The target was a thioredoxin-dependent peroxiredoxin from Pseudomonadota.

Target sequence: MKKISIGDPVPNFTFNCTDPNLHSFADLLGSNIVLYFYPKDNTPGCTLEGRDFKILHPSFLECNTRVLGVSRDNLLCHEKFSTKLGLPFALITDPDEKLCQYFNVVIENNIILRFLMGIERTTFFIDDQGIIRHIWKKIRAKGHAQQVLDTVKKILQK

Starting nanobody, numbered sequentially along the chain: EVQLLESGGGLVQPGGSLRLSCAASGRPLSDFVTAWFRQAPGKERELVSEILIDGETFYADSVKGRFTISRDNSKNTLYLQMNSLKPEDTAVYYCNAKRTIRGRVSEYWGQGTLVTVSS

Here is the predicted structure of the unmutated complex.
């Protein structure tokens, strides 16, 4: 399996998410995308990360940038998590790991570790033509959303 | 459909206390993520504190230990108890209510109440 990298186009994956009007990456063309992968709804780190992206969401919109979260949780779990936090952006369900495998965020070193640990916290910046422009791997939730916003602003100033 | 009205602002000396109130009409505040924001002169509006739908609370680092957010559902009112006030707490304080359902965001703001911390 080829590892996705900066400069690669993102295929038009179809997906289910908390926004009933979004069904595929083609629905997002013309906007930049911050796509962040996280292990599990309702954990402290994922709550902090989602809340931080919420707080900064107006600043992302000013940069023509949409935010989307991805985890393996089902749609009902995502809807409850989104409502609890008041998220202004969609959460994509990925129960079969279709997106997680393509974006190479599944921990693969040990089957037992993969089962226990699951998804490595990773974020992608995808430009308005669907091209990956930046990748943050193995990140900590604290301070991450602001780091992403700062980098996105720098990339878009060019 | 939701109206928010702040009160309780005023002039206070450093080290003093104020209690802000935000009375809501139209819908129960318990349906919303509710929050206080503030905007100091020449600065961007910043989140001070919020209560999530499940009652969990969060505070900005600059106010932790000094400010307490609470909600009284019987009065449909959000409160901010502000203790140990500092000159840097001087700002217009805004009440906010937000609800997200299936990708649709409803957000409401109050008009703000001025807090001035000065000797």
């Amino acid at each position: 399996m080829k590892k996705i990298s900066i400069g690669d186009p993102v295929p038009n994956f179809t997906f289910n998410c908390t926004d009933p009007n979004l069904h595929s990456f083609a629905d997002l063309l013309g906007s930049n995308i911050v796509l962040y992968f996280y292990p599990k709804d309702n954990t402290p780190g994922c709550t902090l990360e989602g809340r931080d992206f919420k707080i900064l969401h107006p600043s992302f919109l000013e940069c023509n940038t949409r935010v989307l979260g991805v985890s393996r949780d089902n749609l009902l779990c995502h809807e409850k998590f989104s409502t609890k936090l008041g998220l202004p952006f969609a959460l994509i369900t990925d129960p079969d790991e279709k997106l997680c495998q393509y974006f190479n965020v599944v921990i693969e070193n040990n089957i037992i570790l993969r089962f226990l640990m699951g998804i490595e916290r990773t974020t992608f910046f995808i430009d308005d033509q669907g091209i990956i422009r930046h990748i943050w791997k193995k990140i900590r939730a604290k301070g991450h959303a602001q780091q992403v916003l700062d980098t996105v602003k720098k990339i878009l100033q060019k | 459909e939701v109206q928010l009205l702040e009160s309780g602002g005023g002039l206070v000396q450093p080290g003093g206390s104020l209690r802000l109130s935000c009375a809501a009409s139209g819908r129960p505040l318990s349906d919303f993520v509710t929050a206080w924001f503030r905007q100091a002169p020449g600065k961007e509006r910043e989140l001070v504190s919020e209560i999530l739908i499940d009652g969990e609370t969060f505070y900005a680092d600059s106010v932790k230990g000094r400010f307490t957010i609470s909600r009284d559902n019987s009065k449909n009112t959000l409160y901010l108890q502000m203790n140990s006030l500092k000159p840097e707490d001087t700002a217009v304080y805004y009440c906010n209510a937000k609800r997200t359902i299936r990708g649709r965001v409803s957000e409401y703001w109050g008009q703000g109440t001025l807090v001035t911390v000065s000797s």

All structures and changes in binding described here were computed rather than measured.

## Step 1

With p.Lys98Arg in CDR3, the binder scored above the starting design. Lys98 had only grazed target Lys54 and Gly86, whereas arginine packed against Gly86, probably helped by its longer reach. Binder Val33 also gained packing on target Leu85, although binder Arg102 lost its salt bridge to Glu79. This variant became the reference, the design on which subsequent substitutions were made.

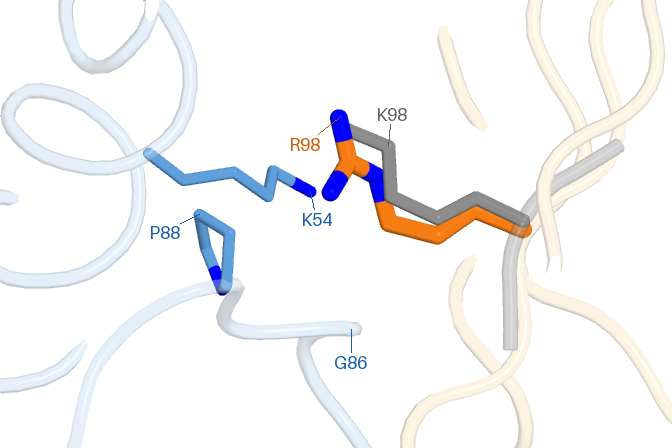
p.Lys98Arg near target Lys54, Gly86 and Pro88, with the old side chain gray, the new one orange and target residues blue. These views use one predicted model apiece and draw its polar contacts as dashes; only those that persist from model to model count as bonds in the text.

## Step 2

The CDR3 pair p.Arg102Thr/p.Gly103Tyr ranked far worse than the reference. Arg102 had lightly touched target Thr18, Pro20 and Glu79, and Gly103 had formed a backbone hydrogen bond with Thr18. The variant could not be placed reliably on the target. Tyrosine may have been too bulky for a site held by glycine, but the substitutions were not separated.

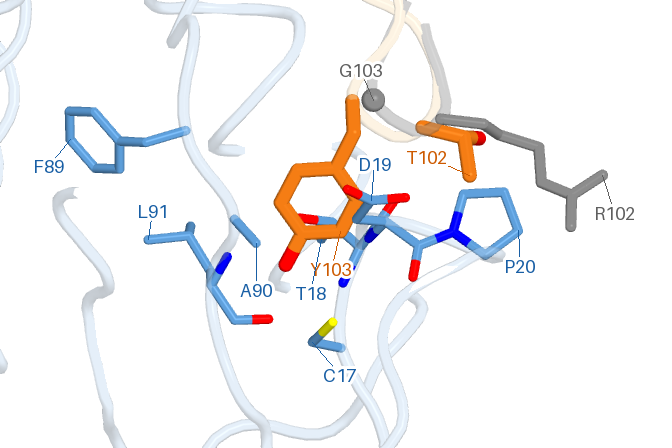
p.Arg102Thr/p.Gly103Tyr overlaid on the reference pose, near target Thr18, Asp19, Pro20 and Phe89.

## Step 3

A much poorer predicted binder resulted from p.Thr100Asn/p.Ile101Val, also in CDR3. Thr100 had packed on target Gly86 and Leu87 and hydrogen-bonded to their backbone, while its own backbone bonded to Thr83. Ile101 had packed on Thr83. No dependable complex was predicted. Asparagine may have failed to reproduce threonine's compact combination of hydroxyl and methyl groups, though the valine could also have contributed.

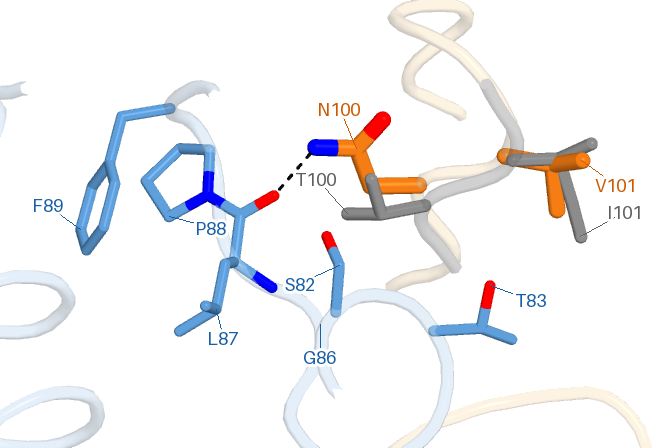
p.Thr100Asn/p.Ile101Val beside target Thr83, Gly86 and Leu87.

## Step 4

The CDR2 substitution p.Phe58His scored far below the reference. Phe58 had packed against target Arg51, and with histidine the binding position became uncertain. A phenyl ring suits the flat guanidinium group and aliphatic stem of arginine, and the smaller, more polar imidazole was probably a weaker partner.

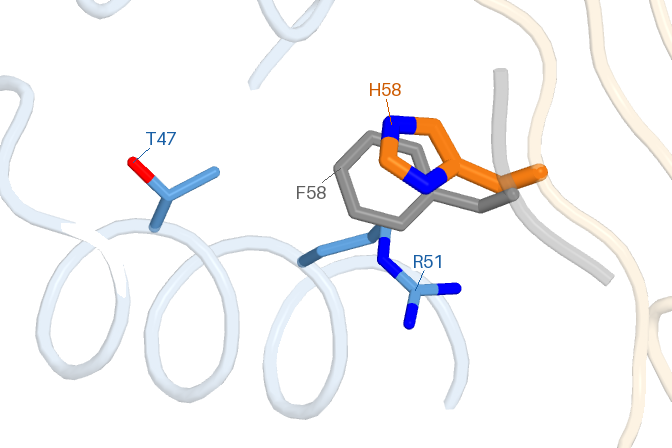
p.Phe58His beside target Thr47 and Arg51.

## Step 5

Combining p.Ile101Phe/p.Gly103Val in CDR3 gave a better predicted binder. Ile101 had packed on target Thr83, but phenylalanine made no persistent target contact. At binder position 103, glycine's backbone hydrogen bond with Thr18 gave way to valine packing on target Asp19, Phe89 and Ala90.

Binder Arg102 also recovered its salt bridge to Glu79 and packed on Pro20, while binder Ile53 shifted its packing from Lys84 to Thr83. These changes suggested that the loops had resettled, and neither substitution could be credited alone. Both were carried into the new reference.

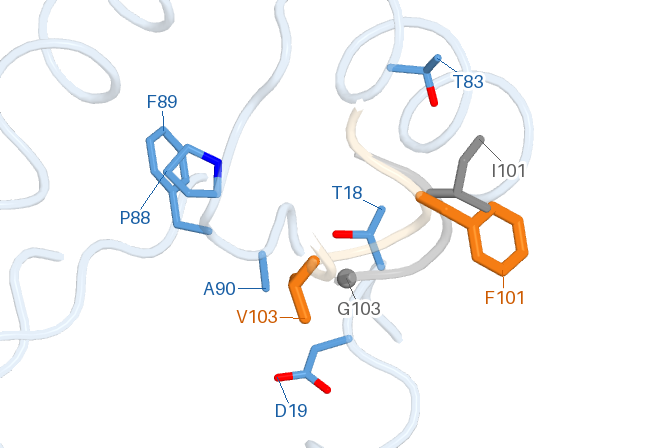
p.Ile101Phe/p.Gly103Val with target Thr18, Asp19, Thr83, Phe89 and Ala90.

## Step 6

With p.Asp54Gly in CDR2, the design ranked far worse. Binder Asp54 had packed against target Lys84 and formed a salt bridge with it, and the variant had no well-defined binding mode. Glycine removed both the charge and the packing surface, and may also have loosened the loop.

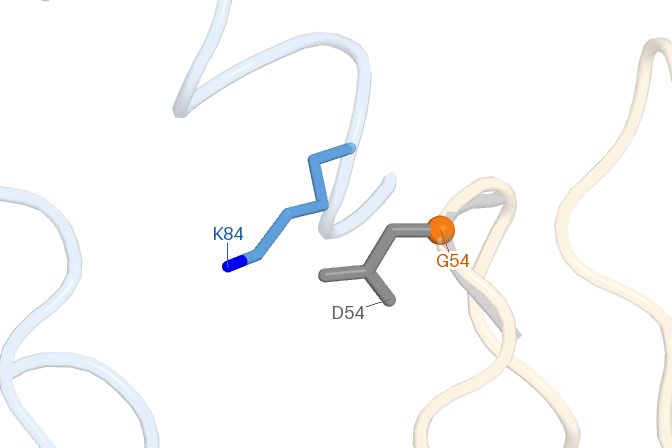
p.Asp54Gly overlaid on the reference pose, beside target Lys84.

## Step 7

The CDR2 substitution p.Leu52Ile scored above the reference. Both side chains packed on target Lys84 and Leu85, so the direct contacts did not explain the gain. Neighboring binder Ile53 regained packing on Lys84, suggesting that branching nearer the backbone seated the loop more favorably. The variant became the reference.

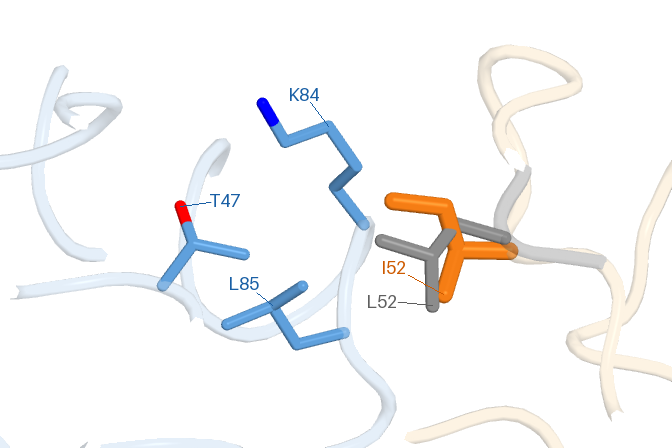
p.Leu52Ile near target Thr47, Lys84 and Leu85.

## Step 8

At the next CDR2 position, p.Ile53Phe produced a far poorer predicted binder. Ile53 had packed on target Thr83 and Lys84 and shared a backbone hydrogen bond with Lys84. The variant lacked a trustworthy pose, perhaps because a rigid ring could not fit where the backbones approached so closely.

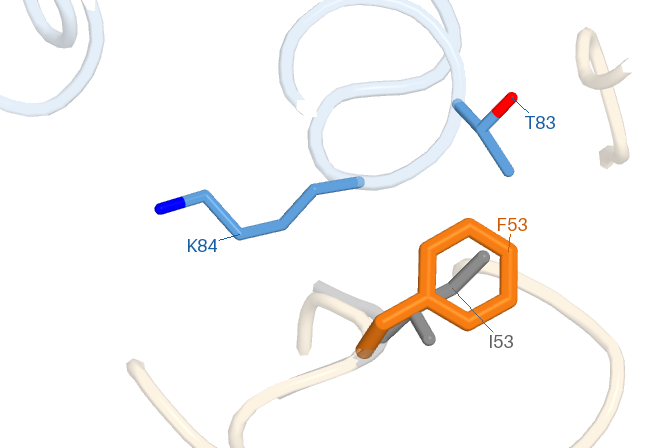
p.Ile53Phe overlaid on the reference pose, beside target Thr83 and Lys84.

## Step 9

The design carrying p.Val103Arg in CDR3 scored far below the reference. Valine had rested against target Asp19, Phe89 and Ala90, but with arginine the complex could not be modelled with confidence. Although Asp19 offered an opposite charge, the long side chain was probably hard to accommodate on this partly nonpolar patch.

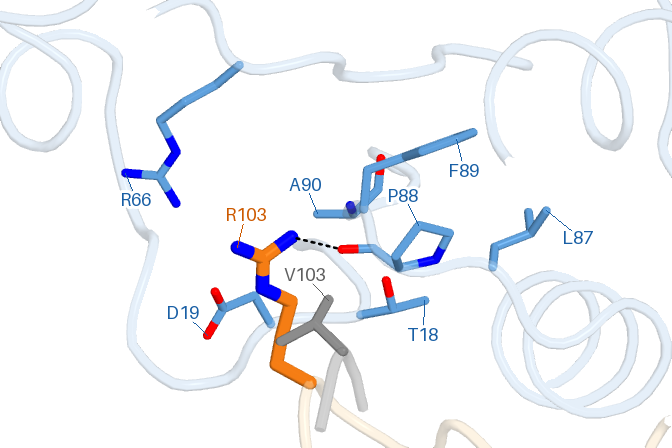
p.Val103Arg near target Asp19, Arg66, Phe89 and Ala90.

## Step 10

The CDR2 variant p.Ile53Trp ranked far worse. No reliable arrangement replaced isoleucine's packing on target Thr83 and Lys84 or its backbone bond to Lys84. Together with the phenylalanine result, this suggested that the site did not suit aromatic bulk.

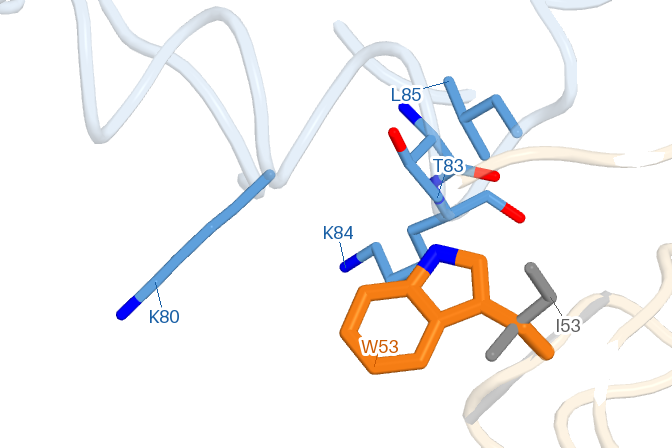
p.Ile53Trp overlaid on the reference pose, near target Lys80, Thr83, Lys84 and Leu85.

## Step 11

Spanning CDR2 and CDR3, p.Ile53Leu/p.Arg102Tyr was a much poorer predicted binder. Leucine preserved isoleucine's contacts with target Thr83 and Lys84, including the backbone hydrogen bond. Tyrosine packed on target Pro20 and Glu79 but could not replace arginine's salt bridge to Glu79.

Binder Arg98 also lost a hydrogen bond to the Gly86 backbone, while binder Asp61 gained a salt bridge to target Lys142. The contacts pointed toward position 102, but the pair left leucine's own effect unresolved.

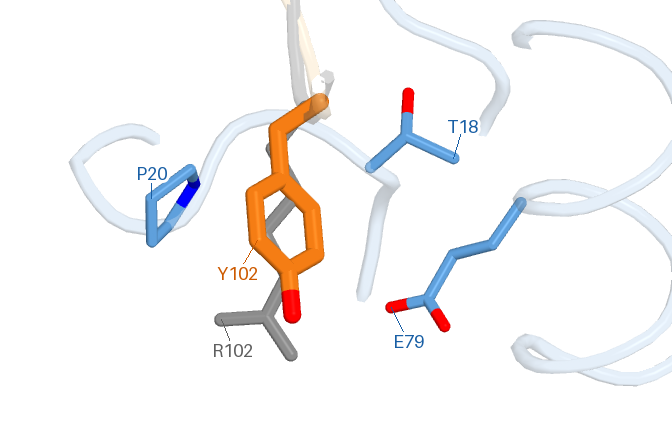
p.Arg102Tyr near target Thr18, Pro20 and Glu79.

## Step 12

The adjacent CDR2 substitutions p.Ile53Val/p.Asp54Tyr scored far below the reference. The original residues had together held target Thr83 and Lys84, and the variant's placement was uncertain. Valine offered less packing surface and tyrosine lacked the negative charge that paired with Lys84, so either could have been responsible.

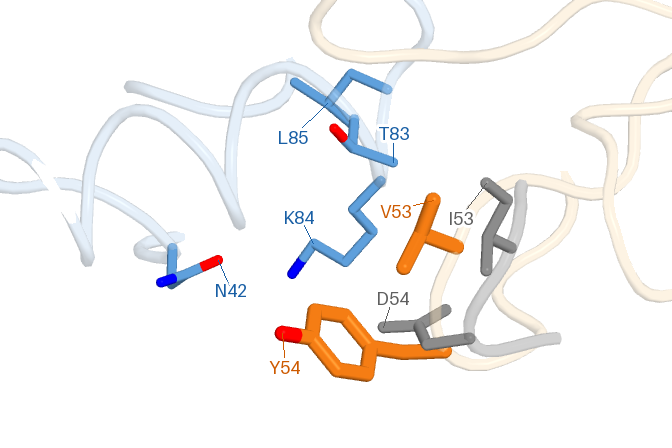
p.Ile53Val/p.Asp54Tyr overlaid on the reference pose, near target Thr83, Lys84 and Leu85.

## Step 13

On its own, p.Arg102Tyr ranked far worse than the reference. Tyrosine packed on target Glu79 and hydrogen-bonded to it through the binder backbone, but the salt bridge was gone. This substitution was therefore enough to cause a drop like that in step 11. Positive charge appeared to matter here, although step 1 had improved despite losing the same bridge, so tyrosine's shape may also have been unfavorable.

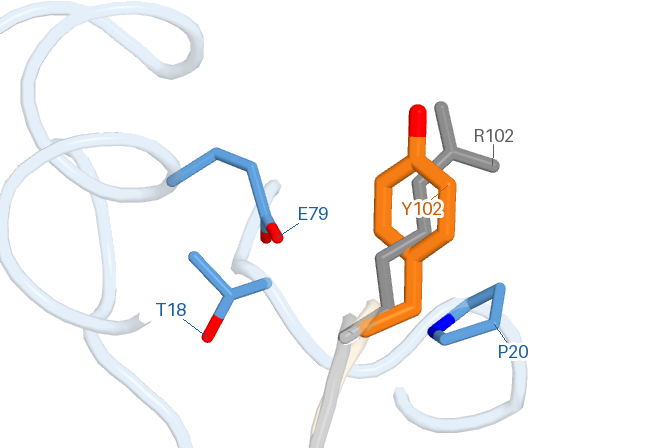
p.Arg102Tyr with target Thr18, Pro20 and Glu79.

## Step 14

Introducing p.Val105Glu in CDR3 made the design a far poorer predicted binder. Valine had packed on target Pro88, whereas glutamate found no lasting contact, and binder Thr100 lost its hydrogen bond to the Leu87 backbone. A charged side chain probably suited the nonpolar proline ring badly, with effects that spread along the loop.

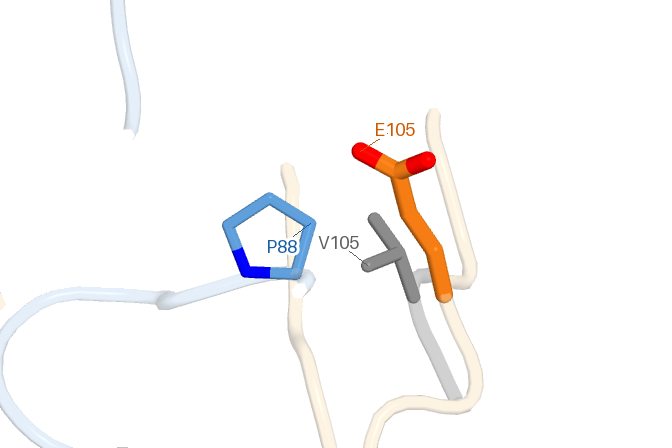
p.Val105Glu beside target Pro88.

## Step 15

The CDR3 variant p.Val103Ala scored about level with the reference. Alanine kept the packing on target Asp19 but no longer reached Phe89 or Ala90. Those contacts thus seemed to add little, and small size may have mattered more than coverage of the patch. The reference retained valine.

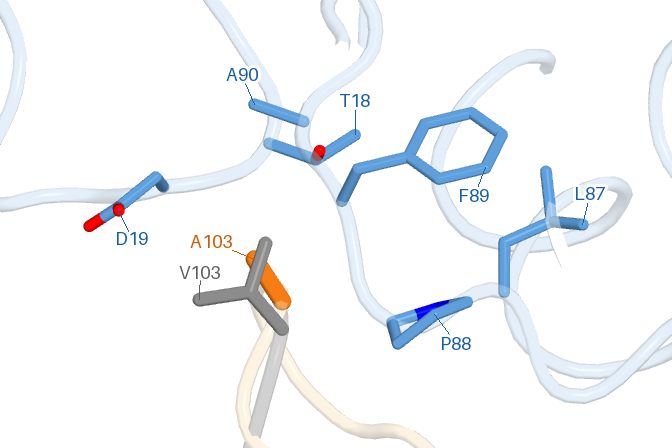
p.Val103Ala near target Asp19, Phe89 and Ala90.

## Step 16

With p.Asp54Glu/p.Arg102Tyr, the design ranked far worse. The original residues had formed salt bridges from CDR2 to target Lys84 and from CDR3 to target Glu79, and the variant yielded no convincing complex. Glutamate kept the charge but added length, which may have disturbed the pairing with Lys84. Because the tyrosine was already highly unfavorable alone, glutamate's share remained unknown.

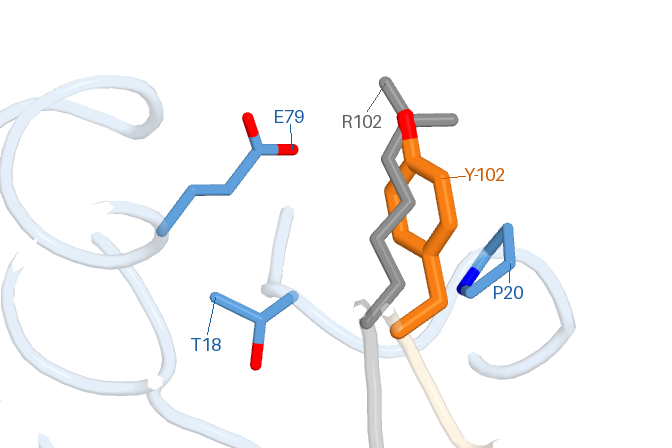
p.Arg102Tyr overlaid on the reference pose, near target Thr18, Pro20 and Glu79.

## Step 17

The CDR2 pair p.Glu50Gln/p.Phe58Ala scored far below the reference. Binder Glu50 had formed salt bridges with target Arg51 and Lys54, and both it and Phe58 had packed on Arg51. The prediction did not settle on a reliable binding position. Removing the charge and the ring together probably left this basic patch without suitable partners, though their separate effects were not determined.

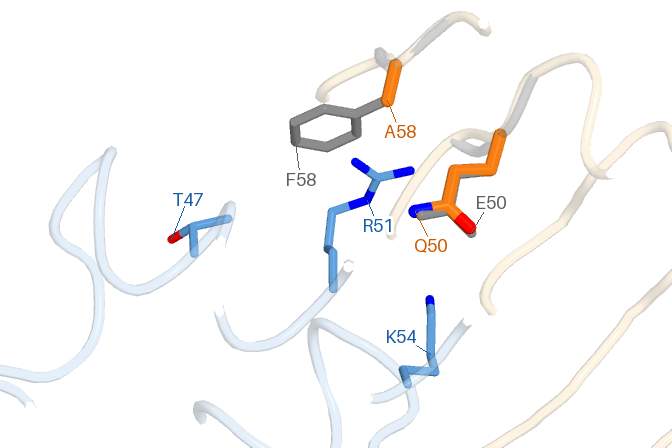
p.Glu50Gln/p.Phe58Ala overlaid on the reference pose, near target Thr47, Arg51 and Lys54.

## Step 18

The combination p.Phe58Leu/p.Arg98Lys was a far poorer predicted binder. In CDR2, leucine still packed on target Arg51, as phenylalanine had. In CDR3, Arg98 had packed on target Lys54 and Gly86 and hydrogen-bonded to the Gly86 backbone, whereas lysine only brushed Gly86.

Binder Glu50 also lost its packing on Arg51, and binder Thr100 its hydrogen bond to Leu87. The result agreed with the preference for arginine in step 1, but loss of the aromatic ring may have contributed too.

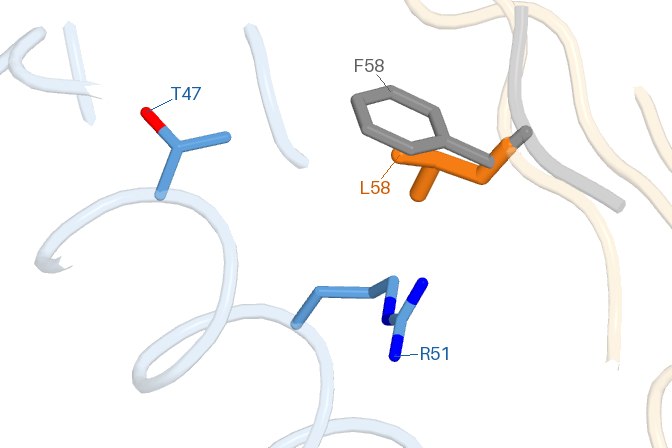
p.Phe58Leu beside target Thr47 and Arg51.

## Resulting design and target preferences

The best design was the reference established in step 7, carrying p.Leu52Ile/p.Lys98Arg/p.Ile101Phe/p.Gly103Val. It ranked far better than the starting nanobody, and its interface was predicted with confidence.

Final sequence: EVQLLESGGGLVQPGGSLRLSCAASGRPLSDFVTAWFRQAPGKERELVSEIIIDGETFYADSVKGRFTISRDNSKNTLYLQMNSLKPEDTAVYYCNARRTFRVRVSEYWGQGTLVTVSS

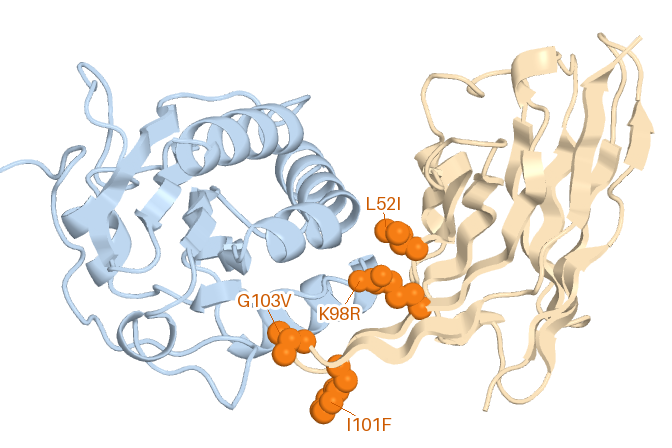
The whole final complex, with the target pale blue, the binder pale orange and side chains that differ from the start as orange spheres.

The predictions favored a CDR2 that matched the target's basic helical residues with acidic and hydrophobic side chains. Binder Glu50 paired with target Arg51 and Lys54, Phe58 covered Arg51, and Asp54 paired with Lys84. Isoleucines at binder positions 52 and 53 packed along target Thr83 to Leu85. Binder Val33 on Leu85 and framework Leu47 on Ile55 added nonpolar contacts but were never varied.

In CDR3, the favored residues were Arg98 and Thr100 against the exposed backbone of target Gly86 and Leu87, Arg102 opposite Glu79, a small valine or alanine at position 103 beside Asp19, and nonpolar Val105 on Pro88. The evidence for Glu50 and Thr100 came only from contacts and paired substitutions, and Phe101 was retained without a direct role at the interface.

The predictions argued against aromatic residues at binder position 53, glycine at 54, histidine at 58, tyrosine at 102, long or bulky residues at 103 and negative charge at 105. Overall, they favored modest adjustments to packing that preserved the charge pairs and the close approach to the target backbone.